Q: What surface of the target does this binder cover?

A: The target is ADP-ribose pyrophosphatase from Heyndrickxia. The binder, a nanobody, covers a helix rich in charged residues and neighbouring strands with exposed hydrophobic side chains. All structures and binding outcomes here are computed predictions, not measurements.

Q: Here is the target sequence: MLYHNLAVVVMVKNNDGKILLVDHPYRGWEFPGGYVNRGETIKEAAIREVEEETGIHIIISKFLGIEQDVEKMTCIIILEGATVSGELIHSDEHKGVEYFSVDEALNKMEIQKYKERLKHCVMEENIPFVL

And the starting nanobody, numbered sequentially rather than by an antibody scheme: QVQLQESGGGLVQPGGSLRLSCAASGFTNDSLVESWVRQAPGEGREWVSSIYLDVPRIYYADSVKGRFTIARDNVKNTLYLLMDSLKSDDTAVYYCARVDVDGGGNLQHYWGQGTQVTVSS

The predicted pose of the binder on its target:
């Protein structure tokens, strides 16, 4: 049987309005996120993935949109998160973890689809989006 | 009209125990996360612990892990911090904090006035 996987990614904003990114070895700078595990809600997965990848504890503040990767059979929920606590950590999975301004994040991201994702996320007239 | 009121602070000897309470009143929105934050004299605020209300997550600062327990009574709308094995380094004003969502979908942050915990050597 063929099913789409469910993933979540989070635009995490701190109190200064900066965006938290993780530096993937092959994809470059991206939003933290991952698959929603069996028995896990979307919010649980979002909070867990951000903590595991960055050390940061968040709450989910807004639903931003949905992306679909039909070839990889994955539906991606895009959320906005706000920082609560935690300190940045290094993980084995990622080369770096850092806060950027929106403009810095757009310059750092290498994948055009991820740049478009961020652009949609920061423009109120585009929210919620389906891509 | 909304209020967070801490209580239960006091003077305790090293190794002692205290239970802090934070009663919430006047709130009409659902809380997303509730936290304890402390501030020692002359220092910045230090996060202690958080409990999430819509996901099963509780976090502790490394400095208190294993000694402090955060808990909530949903009927009384009261947040607790159970403090055991207190050390002089735990001396601080303890604040409760709450984040909820207002009718416009915006996050709102609320703080209590604090309760003093003093661990005398």
């Amino acid at each position: 049987m063929l099913y789409h996987n469910l993933a979540v990614v989070v635009m995490v904003k701190n109190n200064d309005g900066k965006i938290l990114l993780v530096d993937h070895p092959y994809r470059g700078w991206e939003f933290p996120g991952g698959y929603v595990n069996r028995g896990e809600t979307i919010k649980e997965a979002a909070i867990r993935e951000v903590e595991e990848e960055t050390g940061i504890h968040i709450i989910i503040s807004k639903f931003l949109g949905i992306e679909q990767d039909v070839e990889k059979m994955t539906c991606i929920i895009i959320l906005e998160g706000a920082t609560v606590s935690g300190e940045l950590i290094h993980s084995d999975e990622h080369k770096g973890v850092e806060y950027f301004s929106v403009d810095e994040a757009l310059n750092k991201m290498e994948i055009q689809k991820y740049k478009e994702r961020l652009k949609h996320c920061v423009m109120e007239e585009n929210i919620p989006f389906v891509l | 009209q909304v209020q967070l009121q801490e209580s239960g602070g006091g003077l305790v000897q090293p190794g002692g125990s205290l239970r802090l309470s934070c009663a919430a009143s006047g709130f009409t929105n659902d809380s997303l996360v509730e936290s304890w934050v402390r501030q020692a004299p002359g220092e910045g605020r230090e996060w202690v612990s958080s409990i999430y209300l819509d996901v099963p997550r509780i976090y502790y600062a490394d400095s208190v892990k294993g000694r402090f327990t955060i808990a909530r009574d949903n009927v009384k709308n009261t947040l607790y911090l159970l403090m055991d094995s207190l050390k002089s380094d735990d001396t601080a004003v303890y604040y409760c904090a709450r984040v909820d969502v207002d009718g416009g979908g915006n996050l709102q942050h609320y703080w209590g006035q604090g309760t003093q915990v003093t661990v005398s050597s």

With that as the baseline, how does R57K in CDR2 fare?

A: It ranks far lower. The binder's R57 lies against the target's R48, despite their like charges. Lysine keeps that charge but lacks arginine's flat guanidinium group, which may supply some packing. The candidate has no reliable pose, so this is inference.

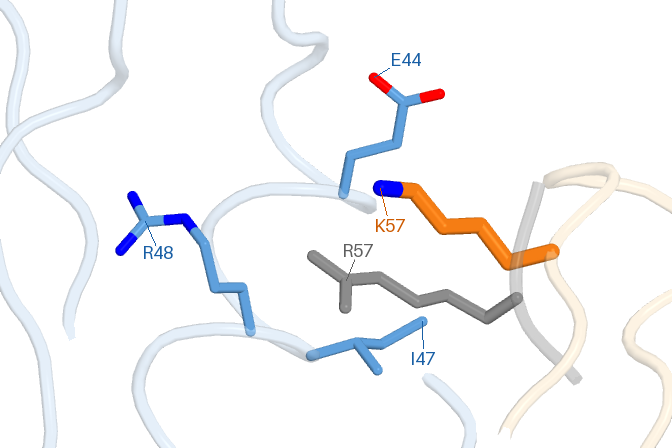
R57K beside target E44, I47 and R48, with the old side chain gray, the new one orange and target residues blue. Only one of the repeated predictions is pictured each time, with dashes for its possible hydrogen bonds; the text goes by what most predictions agree on, which may be fewer bonds.

Q: What about Y52W, in the same loop?

A: Predicted affinity is much lower. Y52 rests on target I47, I58 and I59 and hydrogen bonds to the I58 backbone. Tryptophan's placement is uncertain, but its larger ring probably cannot reproduce that arrangement.

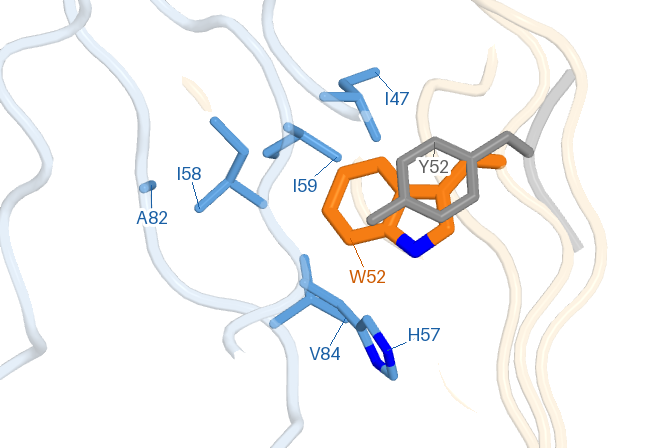
Y52W laid onto the baseline pose, near target I47, I58 and I59.

Q: And V33P in CDR1?

A: It brings a large predicted loss. V33 makes hydrophobic contact with target I59 and V84. Proline removes a backbone NH and may distort the loop, though no dependable complex emerges to show this.

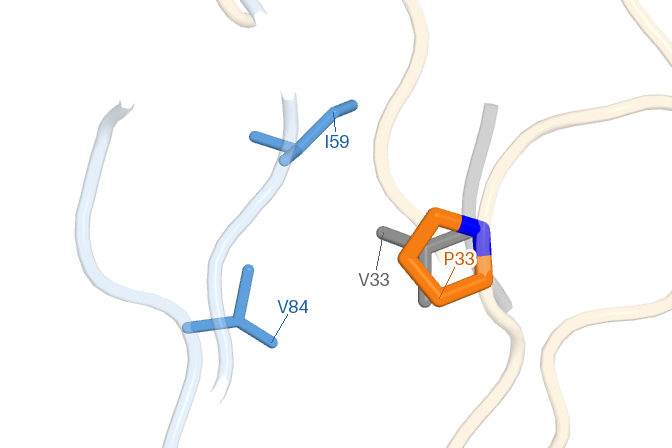
V33P with target I59 and V84.

Q: How does Y52R compare with the baseline?

A: It ranks lower, and its binding geometry is unresolved. A flexible, charged side chain is presumably a poor substitute for an aromatic ring among the target's isoleucines.

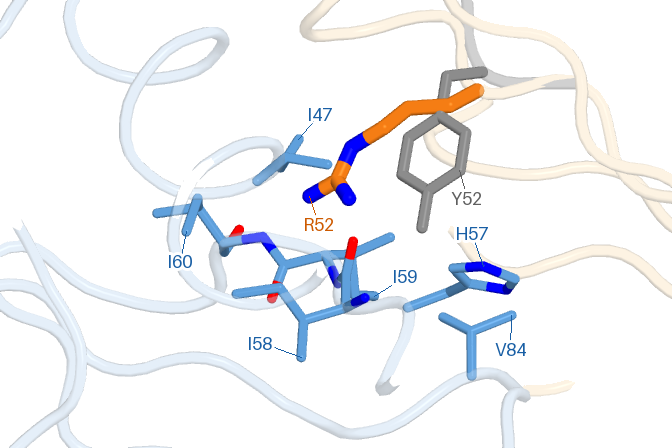
Y52R superimposed on the baseline pose, by target I47, I58 and I59.

Q: What does P56R do in CDR2?

A: It is predicted to weaken binding greatly. P56 sits against target E44. Arginine could in principle pair with that glutamate, but no trustworthy pose supports this. Proline's rigidity may matter more, by shaping the loop.

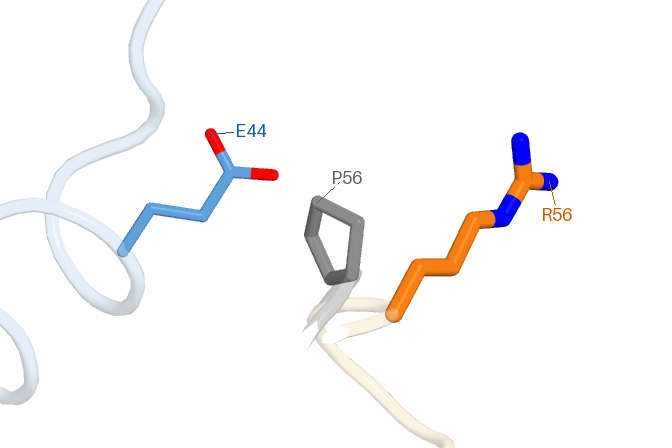
P56R next to target E44.

Q: And Y59F, further along CDR2?

A: Predicted affinity is about the same, so Y59 stays. Both rings contact target E51 and H57, and phenylalanine also reaches I47. Elsewhere, binder R57 picks up target E44, while Y52 loses target I59 and L107 loses target S61. The hydroxyl at 59 appears dispensable.

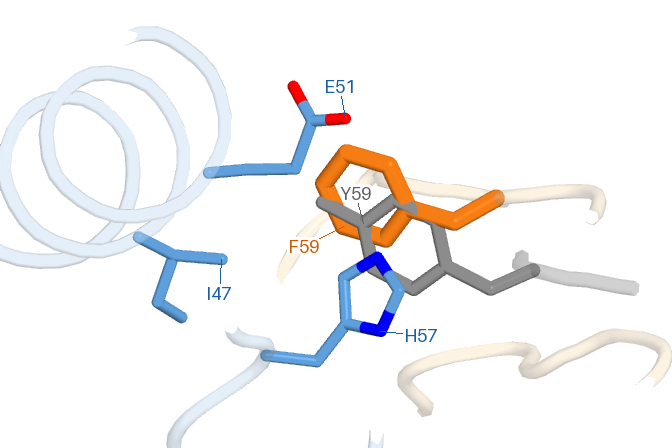
Y59F among target I47, E51 and H57.

Q: What happens with S50R, at the start of CDR2?

A: The candidate ranks much lower. Serine only grazes target V84 and S85. A long arginine may crowd that space, although the nanobody can no longer be placed with confidence.

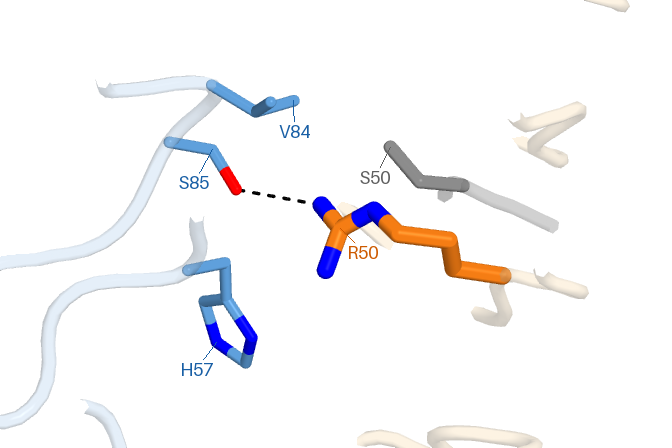
S50R near target H57, V84 and S85.

Q: How about Y52Q?

A: The predicted loss is large, with no settled pose. Glutamine can form hydrogen bonds but offers the target's isoleucines no ring. Together with tryptophan and arginine, it suggests that this site favors tyrosine's particular combination of shape and hydroxyl.

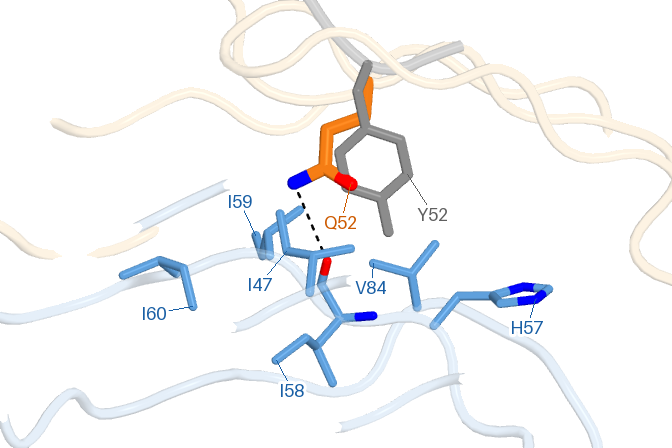
Y52Q with target I47, I58 and I59.

Q: Where does V33W rank?

A: Far lower than the baseline. Valine's contact with target I59 and V84 gives way to an uncertain pose. Tryptophan is hydrophobic too, but probably too bulky. With the proline result, this points to a need for a compact residue with an ordinary backbone.

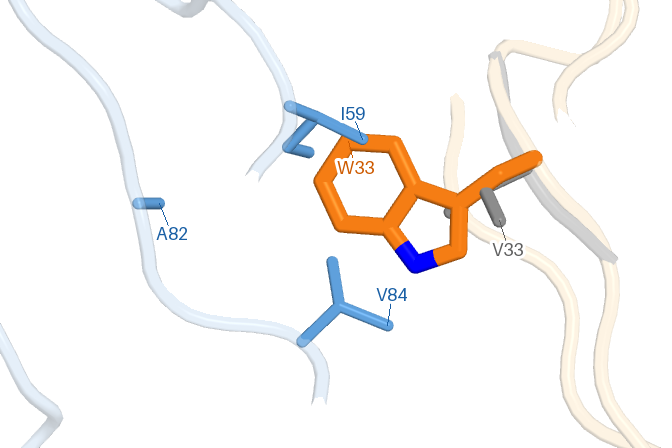
V33W laid onto the baseline pose, beside target I59, A82 and V84.

Q: What is the effect of D54S in CDR2?

A: It is predicted to weaken binding sharply. D54 forms a salt bridge with target K43, which neutral serine cannot do. That is the likely cause, though the new contacts are unknown.

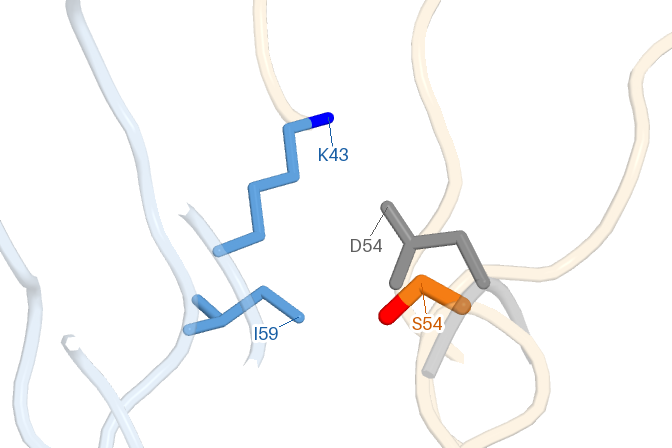
D54S near target K43 and I59.

Q: And V55G, next door?

A: Predicted affinity is far lower. V55 nestles against K43, E44 and I47 on the target helix. Glycine removes that side chain and may loosen the loop, and no convincing pose results.

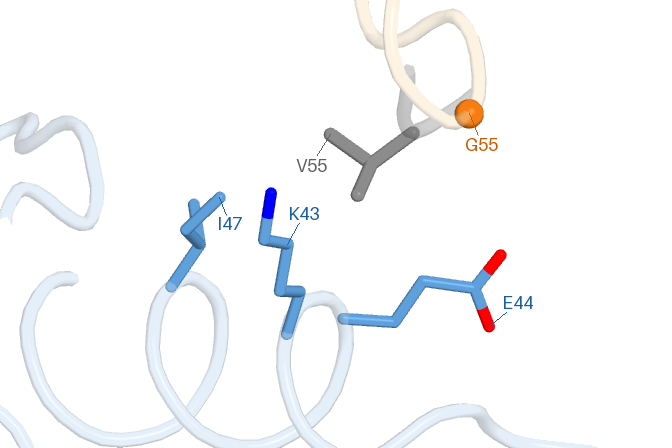
V55G superimposed on the baseline pose, with target K43, E44 and I47.

Q: What does D54K give?

A: A large predicted loss, again without a reliable complex. It replaces the partner of target K43 with a like charge. Since serine also loses heavily, the missing negative charge may be explanation enough.

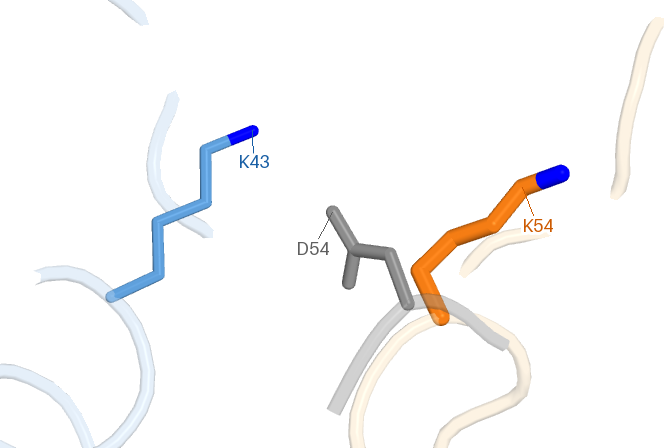
D54K beside target K43.

Q: How does R57I fare?

A: It ranks higher and becomes the baseline. Arginine lies against target R48, whereas isoleucine settles on target I47, which binder V55 stops touching. The change plausibly trades charge repulsion for hydrophobic packing, an exchange that lysine does not offer.

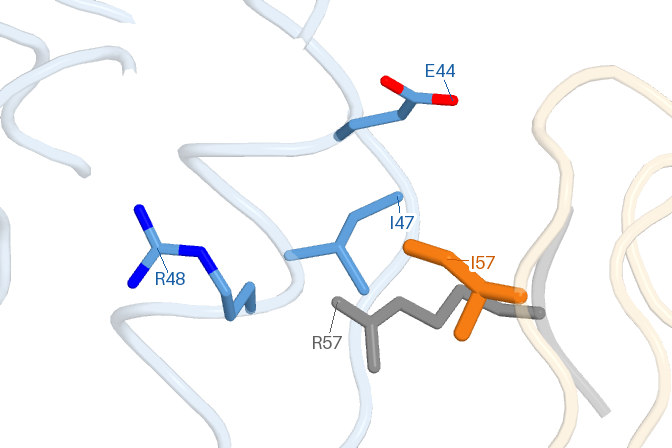
R57I with target E44, I47 and R48.

Q: On that baseline, what about H109R in CDR3?

A: The ranking hardly moves, and the change is not kept. Histidine has no consistent target contact, while arginine hydrogen bonds to the backbone of target T83. That bond may only just repay the cost of displacing water and fixing a flexible side chain.

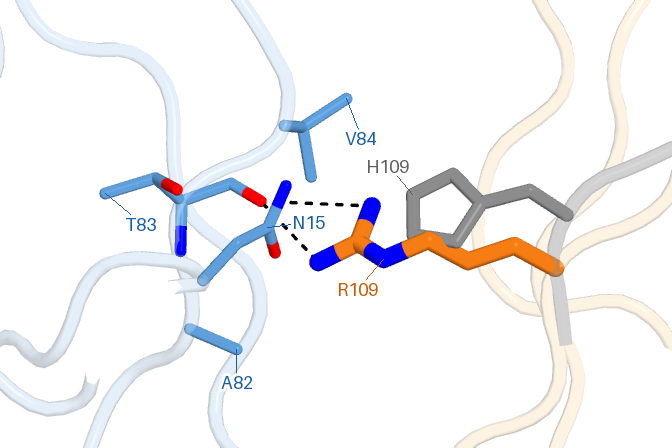
H109R near target N15, A82, T83 and V84.

Q: And S31N in CDR1?

A: It is predicted to strengthen binding, and joins R57I in the baseline. Serine makes no lasting contact, but the longer asparagine hydrogen bonds to target K43 and the backbone of target I60. In CDR3, V101 gains contact with target I59 and S61, while binder V33 loses target V84. The amide may help anchor the loop to the target strand.

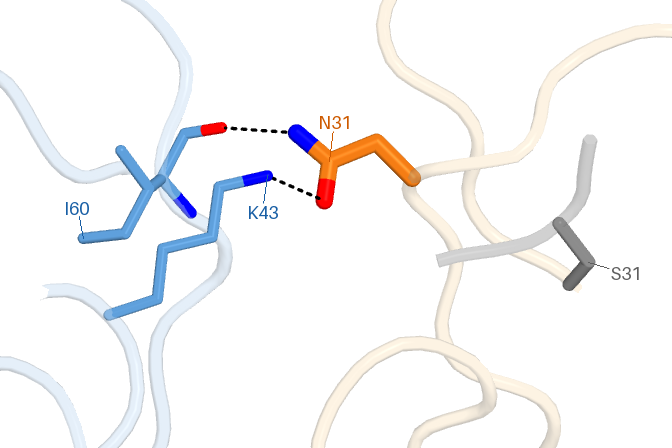
S31N, with the previous binder laid onto the new pose, by target K43 and I60.

Q: What does L32A do, one position along?

A: It gives a large predicted gain and is carried forward. In this baseline leucine only brushes target I59, as does alanine, so their own contacts do not explain the result. Binder N31 now lies against target I59 and gives up its hydrogen bond to K43. Perhaps a smaller neighbour lets CDR1 sit more comfortably.

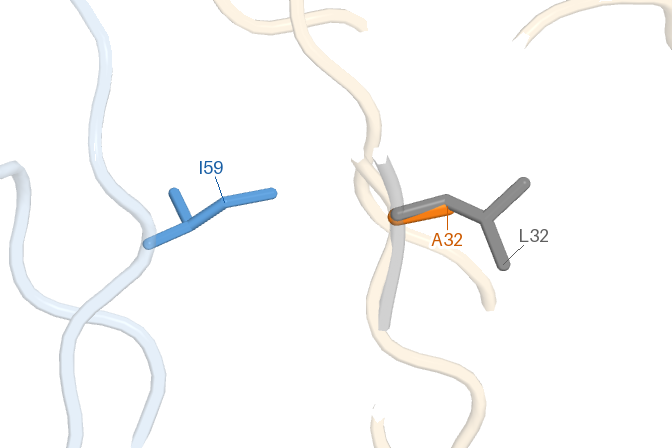
L32A beside target I59.

Q: How about G104E in CDR3?

A: Predicted affinity is essentially unchanged, so glycine stays. Either residue merely skims target K62. The glutamate forms no salt bridge, so an opposite charge in the vicinity seems insufficient.

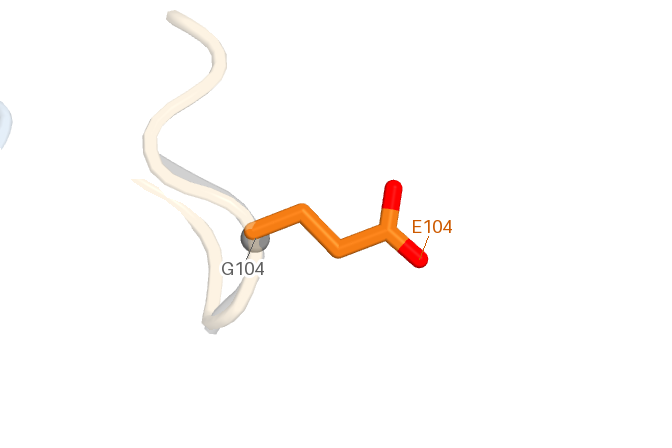
G104E, with no target residue close enough to be drawn.

Q: Which design ranks highest overall?

A: The one carrying S31N/L32A/R57I, which ranks far higher than the start and has a confidently predicted interface.

Its sequence is: QVQLQESGGGLVQPGGSLRLSCAASGFTNDNAVESWVRQAPGEGREWVSSIYLDVPIIYYADSVKGRFTIARDNVKNTLYLLMDSLKSDDTAVYYCARVDVDGGGNLQHYWGQGTQVTVSS

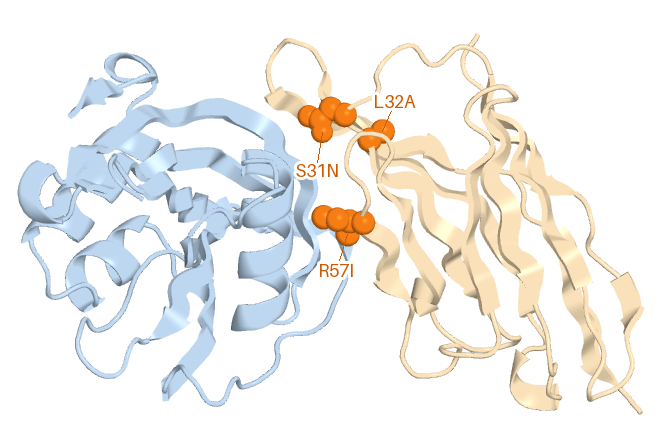
The whole final complex, with the target pale blue, the binder pale orange and the S31N/L32A/R57I side chains as orange spheres.

Q: So what does this target want from a binder?

A: The predictions favor hydrophobic cover over target I47 and I59, supported by backbone hydrogen bonds and a salt bridge. CDR2 carries much of this. It favors tyrosine at 52 to bond to the target I58 backbone, aspartate at 54 facing target K43, and valine and proline at 55 and 56 against the helix. Isoleucine suits 57, and either tyrosine or phenylalanine serves at 59.

In CDR1, they favor asparagine at 31 to reach the target I60 backbone, a small alanine at 32 and a compact valine at 33. Framework W47 covers target H57 and S85, and CDR3's V101 and L107 cover target I59, though no candidate tests those binder positions.

The predictions argue against a positive charge at 54 or 57, arginine at 50 or 56, tryptophan or proline at 33, glycine at 55, and replacing Y52. Added charges at 104 and 109, on the fringe of the interface, bring no clear predicted gain.